Side-chain changes in a minibinder against a cyclophilin-like protein

The starting design is an 82-residue minibinder that lays two helices against its target, a cyclophilin TM1367-like domain-containing protein from Pseudomonadota. All structures and binding outcomes here are computational predictions, and none has been measured.

Target sequence: MRKLKISVGKVHLEVELLDTPTADAIYAAAPFESRAATWDGEVYFTIPVKAEREADARAVVELGELAYRVEGEAVVIAFAPTPASVGDEIRLAAPENIWAKGPVEPHAMLKIEPGELVKVEPVSA

Starting binder sequence: NNEEEEEEKERLVKEFNKLAKRVFKKIKELKQKGFPEDVKEEDALELLVKIKVYNGRMPEKSKEELEEIIKEMEEFLKKVEQ

Modelled complex:
Amino acid sequence: MRKLKISVGKVHLEVELLDTPTADAIYAAAPFESRAATWDGEVYFTIPVKAEREADARAVVELGELAYRVEGEAVVIAFAPTPASVGDEIRLAAPENIWAKGPVEPHAMLKIEPGELVKVEPVSA
Amino acid sequence: NNEEEEEEKERLVKEFNKLAKRVFKKIKELKQKGFPEDVKEEDALELLVKIKVYNGRMPEKSKEELEEIIKEMEEFLKKVEQ
């Protein structure tokens, strides 16, 4: 079971990787740094990974699922309804690759500001 | 010159941010109330993705790319605010 630690400013989370091509590529690229962008219901950051859209990409996600936005080459942590959502669902604007799961806390995500330093690191040596 | 282009880009980034907030608010509203017949939800969501990509990669965007997406946002708003 592969794990990564993701730090966004003072927010830290440890995510478990799924068995997907996108997860493989992200794990192989770690460690790396980035800068956060924020938007209603999303925290996201560009990563040094190119991956193709997977056949099982999803737009509606569960809290704790991490996506990879193919169009922007970015990790997306969606944690609340977005402009694309219907009701209380967490919905991305387009189907994207789900590659990991972790204990995403919406209150912590809301405190992240644009430009905060992102670090992505392997947990086990 | 580079200084003049950087100042122009700063103005375009501010305009981008202003329009993006309006587009986001309008899409939220239309998701609840319904989209006009001449505006496809699919096209609005594609614009939303493009806006998010630009926002996340702003240092890499040229003046011309900013002018293009600003025009796209203005055209969208014109259709849905009439």

On binder helix 1, Ala20 and Phe24 rest against the target's Trp39, while Ile27, Lys28 and Lys31 follow a target loop at Pro83 and Ala84. Helix 2 meets the target's Ala84, Ala93 and Glu71 through Leu45, Leu48 and Val49. Farther along, binder Lys52, Asn55 and Arg57 face target strands carrying Trp39, Glu42, Tyr44 and Thr46. Each trial mutates the best binder so far, called the incumbent, and is compared with it.

In trial 1, the pair N17Y and L45M is predicted to enhance affinity. On helix 1, Asn17 has no steady partner, whereas the larger tyrosine reaches the target's Trp39. On helix 2, the flexible methionine keeps leucine's contact with target Ala84 and adds Ala93. Binder Asn55 also gains a hydrogen bond to the backbone of target Thr38. Added nonpolar packing plausibly helps, though neither mutation can be credited alone. Both are carried forward.

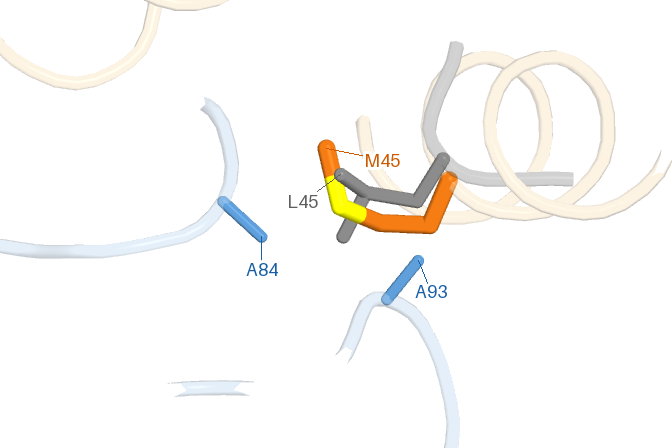
L45M beside target Ala84 and Ala93, with the old side chain gray, the new one orange and target residues blue. Only one of the repeated predictions is pictured each time, with dashes for its possible hydrogen bonds; some don't hold up in repeat predictions, and the text doesn't count them.

With N55W and G56Y in trial 2, the binder is expected to end up binding far worse. Asn55 hydrogen-bonds to the target's Thr38 backbone and Tyr44, and the neighbouring glycine only grazes the surface. The variant cannot be placed reliably on the target, so its contacts are unknown. Losing asparagine's polar group or crowding the site with rings could be responsible, and the pair is dropped.

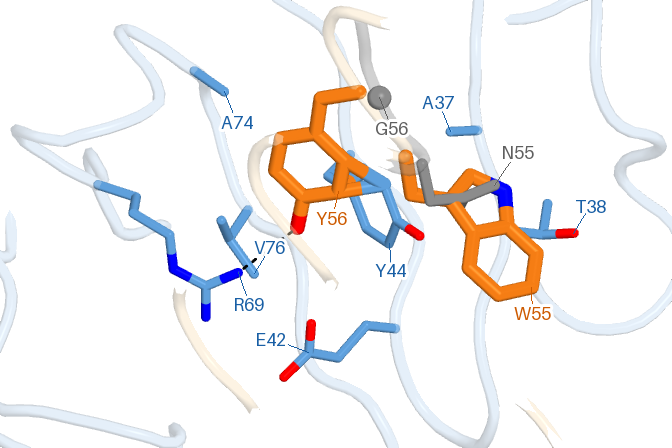
N55W and G56Y near target Ala37, Thr38, Glu42, Tyr44 and Arg69.

With K31Q and M45Y in trial 3, the modelled binder holds the target much less firmly. Glutamine preserves lysine's packing and backbone hydrogen bond at target Ala84, but tyrosine only brushes Ala84 and Ala93, where methionine sits snugly. This suggests that a rigid ring fits binder position 45 poorly, although the trial does not isolate it. The incumbent stays.

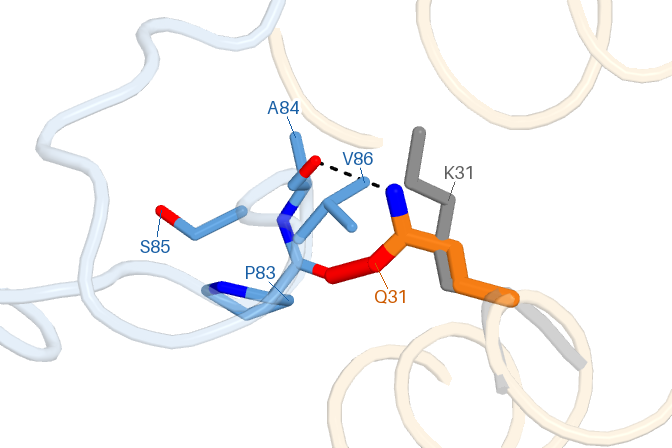
K31Q beside target Pro83, Ala84, Ser85 and Val86.

Versus the incumbent, trial 4's A20R and N55D variant is computed to bind far worse. Ala20 and Asn55 both lie against the target's Trp39, and the mutant has no trustworthy binding arrangement. Arginine may be too large for alanine's space, and aspartate's side chain cannot donate hydrogen bonds as asparagine's does. Neither is kept.

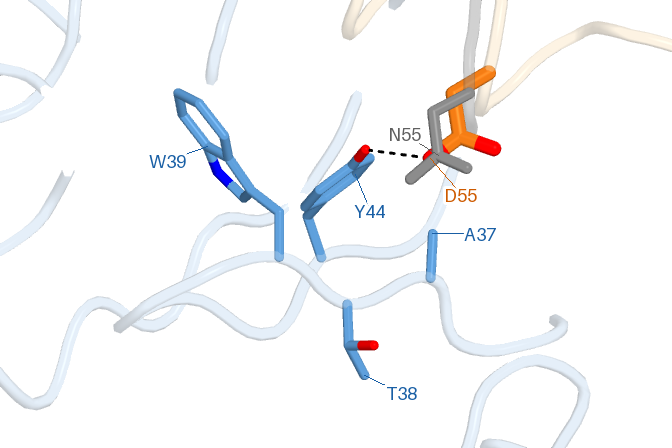
N55D with target Ala37, Thr38, Trp39 and Tyr44.

In trial 5, predicted engagement of the target by the M45W and V53N variant wanes sharply. Met45 covers target Ala84 and Ala93, while binder Val53 leans on target Glu71 and Gly72. With no dependable model of the new complex, excess bulk at the first site and lost nonpolar packing at the second remain conjectures. The pair is discarded.

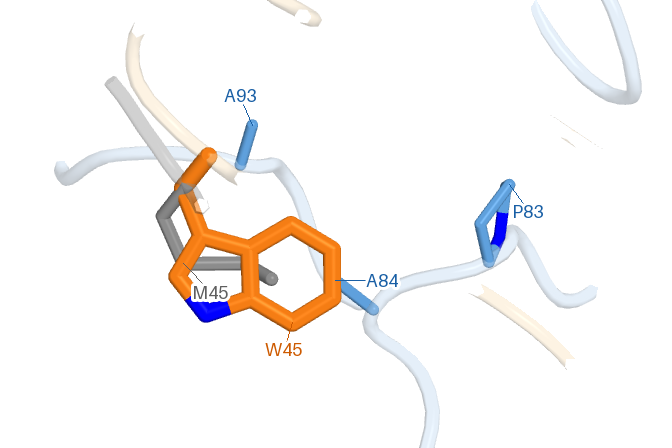
M45W near target Pro83, Ala84 and Ala93.

Introduced in trial 6, I51V and R57M compromise the predicted affinity. Valine, one carbon smaller than isoleucine, scarcely reaches the target's Trp39. Methionine gives up arginine's salt bridge to target Glu73, its hydrogen bond to the Gly72 backbone and most of its contact with Thr46. Either mutation could explain the decline, and the incumbent stands.

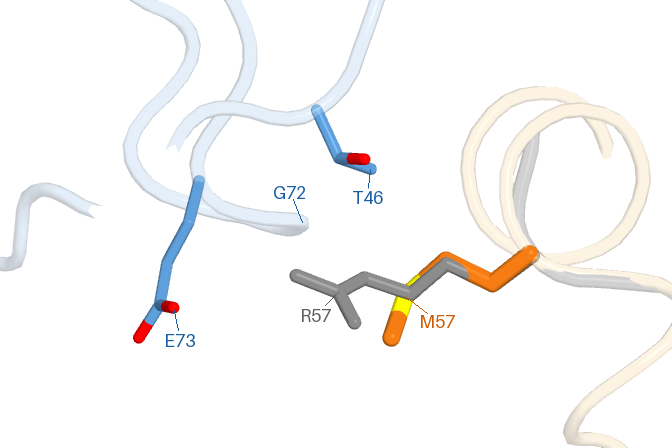
R57M with target Thr46, Gly72 and Glu73.

In trial 7, A20V with K52E is computed to be an affinity-neutral change. Valine touches target Trp39 as alanine does. Binder position 52 lies between opposite target charges: lysine pairs with Glu42 but sits near Arg69, while glutamate pairs with Arg69 but sits near Glu42. Reversing the charge seems to exchange one compromise for another, and neither mutation is adopted.

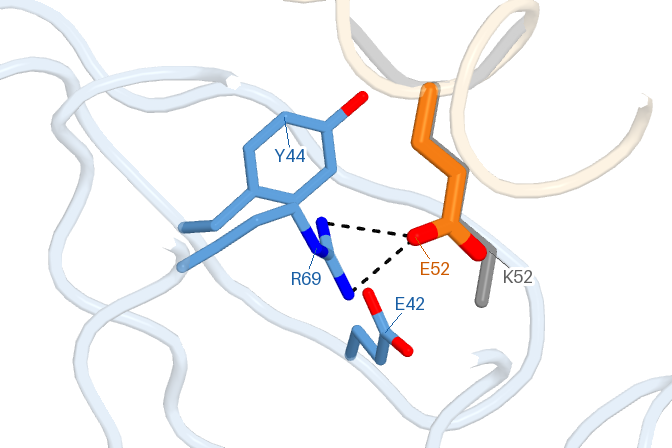
K52E with target Glu42, Tyr44 and Arg69.

As for F24H in trial 8, the binder is predicted to bind about as well as before. Histidine retains phenylalanine's packing against target Trp39 and Pro83 and adds a hydrogen bond to Trp39. That bond may only repay the cost of taking a polar ring out of water. The incumbent is unchanged.

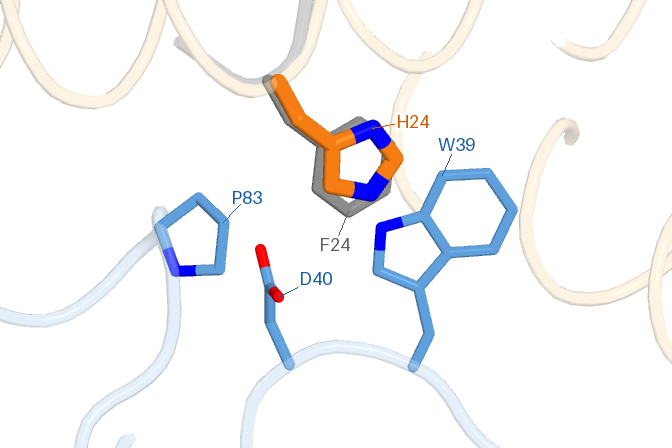
F24H beside target Trp39, Asp40 and Pro83.

With K31R and K52A in trial 9, the modelled binder holds the target about as firmly. Arginine keeps lysine's contacts with target Ala84 and reaches Val86, still near the positive Arg91. Alanine loses the salt bridge to target Glu42 but keeps the main-chain hydrogen bond to Tyr44. Unless the mutations offset each other, the binder's Lys52 side chain contributes little overall. The pair is set aside.

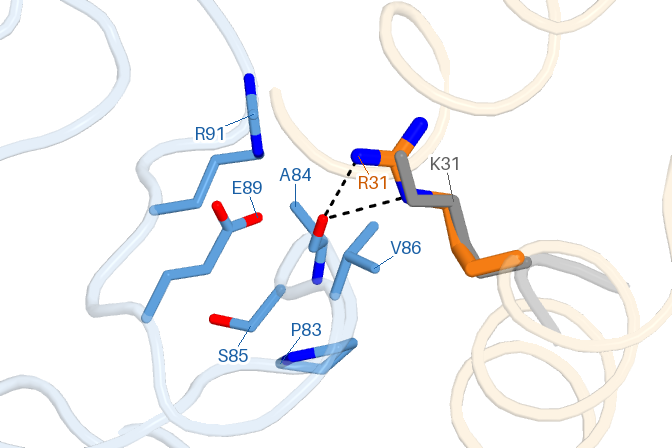
K31R with target residues including Ala84, Val86 and Arg91.

Versus the incumbent, K52L in trial 10 is expected to bind better. Leucine forgoes the salt bridge to target Glu42, escapes repulsion from Arg69 and nestles against Trp39 and Tyr44, with the main-chain hydrogen bond intact. Covering these rings appears more useful than offering either charge, even though binder Tyr17, Ala20 and Met45 lose some packing. K52L joins the incumbent.

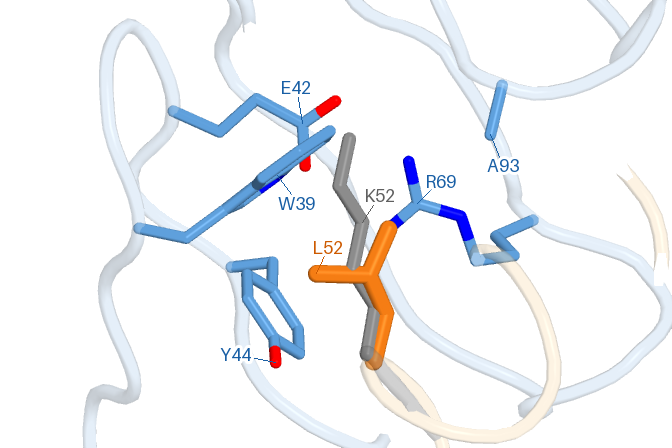
K52L among target Trp39, Glu42, Tyr44, Arg69 and Ala93.

In trial 11, computed engagement by the M45Q and L52Q variant falls steeply. Binder position 45 makes only light contact before and after. Gln52 hydrogen-bonds to target Glu42 and Arg69 but abandons leucine's packing against Trp39 and Tyr44. The polar bonds may be a poor substitute, though M45Q could share the blame. Both are dropped.

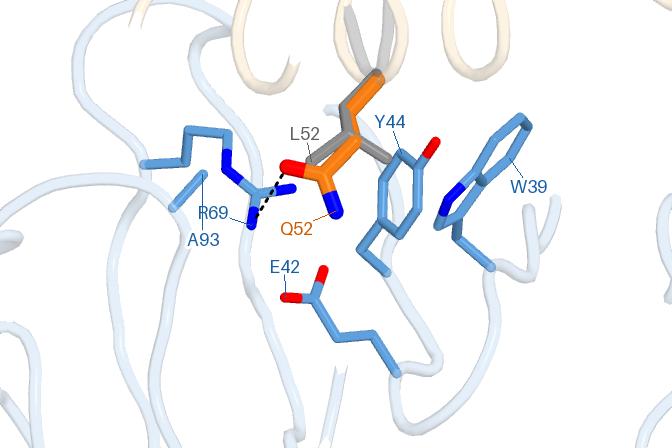
L52Q among target Trp39, Glu42, Tyr44, Arg69 and Ala93.

Introduced in trial 12, K28R leaves the predicted affinity about the same. In the incumbent this helix 1 lysine only skims target Pro83, whereas arginine forms a salt bridge with Asp40. Water competes well for charged groups, which may be why the bridge brings no clear benefit. The lysine stays.

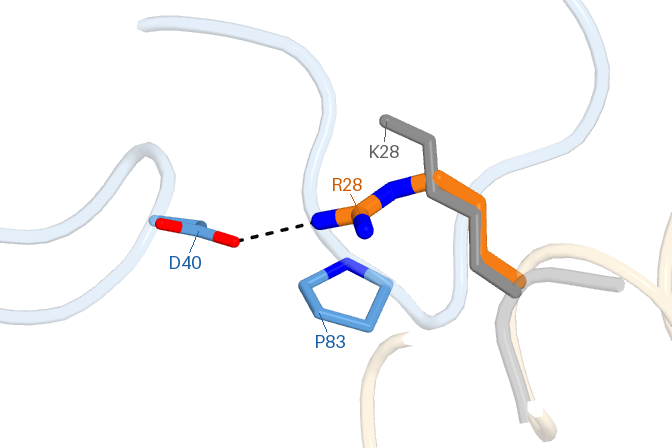
K28R with target Asp40 and Pro83.

In trial 13, K31M is modelled as an affinity-neutral change. Methionine stays against target Ala84 but loses the hydrogen bond to its backbone and the contact with Val86. It also removes a positive charge near target Arg91, so losses and relief may balance. The mutation is not retained.

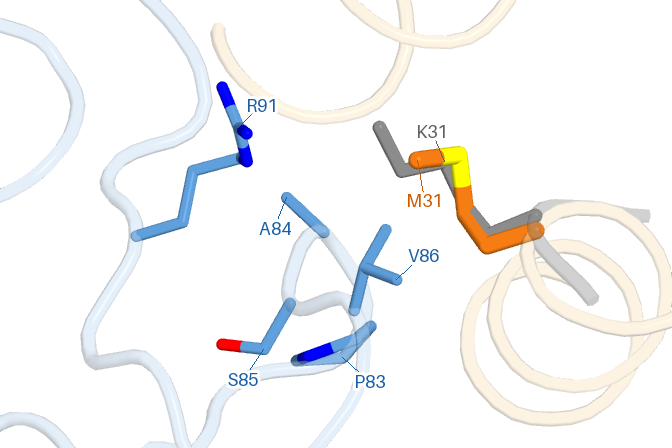
K31M with target Pro83, Ala84, Ser85, Val86 and Arg91.

As for F24S in trial 14, the binder ends up with better predicted binding. Serine gives up contact with target Pro83 but still touches Trp39 and hydrogen-bonds to it. Binder Tyr17 and Ala20 return to that tryptophan as Leu48 leaves it, and Met45 regains target Ala84. Histidine also bonds to Trp39, without benefit in an earlier incumbent, so serine's small size may matter by letting its neighbours settle. F24S is carried forward.

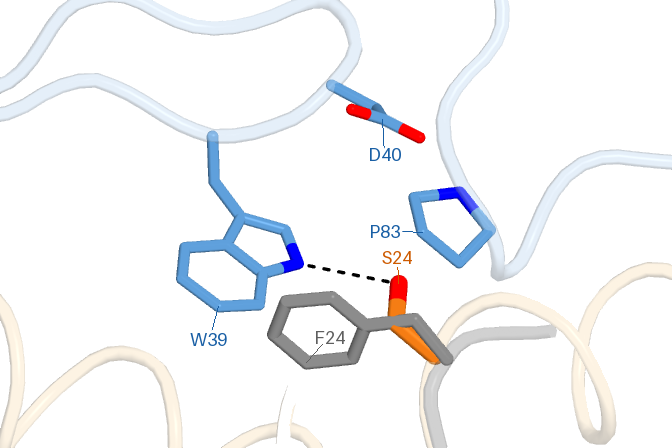
F24S beside target Trp39, Asp40 and Pro83.

With N55R in trial 15, the binder is expected to hold the target less firmly. Arginine keeps the hydrogen bond to the target's Thr38 backbone but loses the bond to Tyr44 and the packing against Trp39. Binder Tyr17 and Ala20 also come away from that ring. The compact amide apparently fits where a long charged chain does not, and asparagine stays.

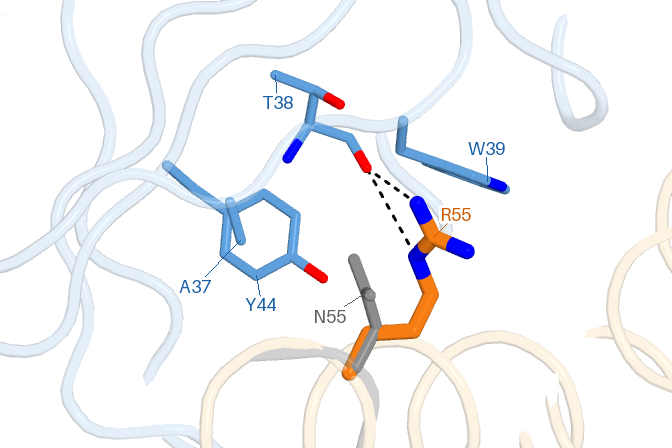
N55R with target Ala37, Thr38, Trp39 and Tyr44.

Versus the incumbent, G56L in trial 16 is predicted to bind about equally well. Glycine hardly meets the surface, while leucine lies against target Tyr44, Phe45, Thr46 and Gly72. Binder Leu52 loses contact with target Arg69, but the contacts do not clearly explain why the added packing yields no gain. The incumbent stands.

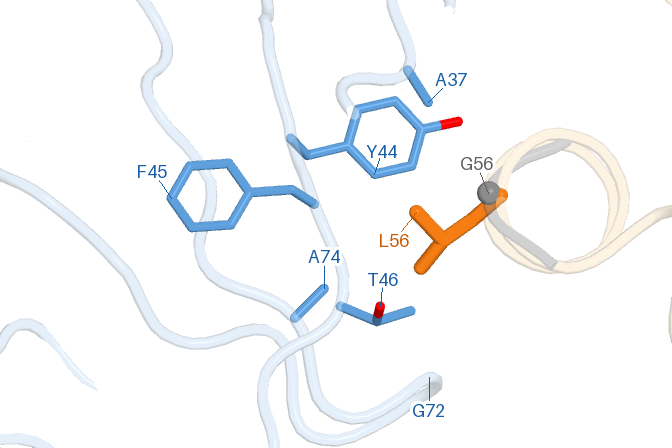
G56L with target residues including Tyr44, Phe45, Thr46 and Gly72.

The best design overall comes from trial 14 and carries N17Y, F24S, L45M and K52L. Its interface is modelled with confidence, and it is predicted to bind far better than the starting design.

Final binder sequence: NNEEEEEEKERLVKEFYKLAKRVSKKIKELKQKGFPEDVKEEDAMELLVKILVYNGRMPEKSKEELEEIIKEMEEFLKKVEQ

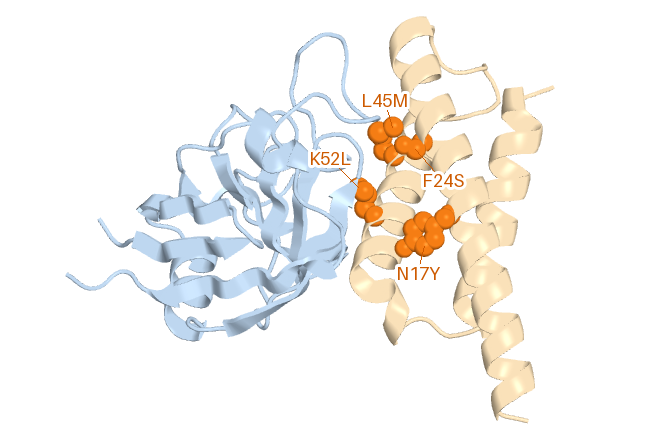
The whole final complex, with the target pale blue, the binder pale orange and the side chains that differ from the start as orange spheres.

The predictions favor a binder that surrounds the target's Trp39, here using Tyr17, Ala20 and Ser24 from helix 1 and Ile51, Leu52 and Asn55 from helix 2. Single mutations give the clearest guidance: a small polar side chain at binder position 24, a nonpolar leucine at 52 to cover target Trp39 and Tyr44, and asparagine at 55 to hydrogen-bond with target Thr38 and Tyr44. Paired mutations support binder Tyr17, Met45, Ile51 and Arg57 more tentatively, while positions 28, 31 and 56 tolerate some substitution without predicted gain.

The predictions argue against replacing binder Asn55 or putting a charged or polar side chain at 52, and less certainly against large rings at 45. They also caution that an extra salt bridge, hydrogen bond or patch of packing need not improve a design by itself.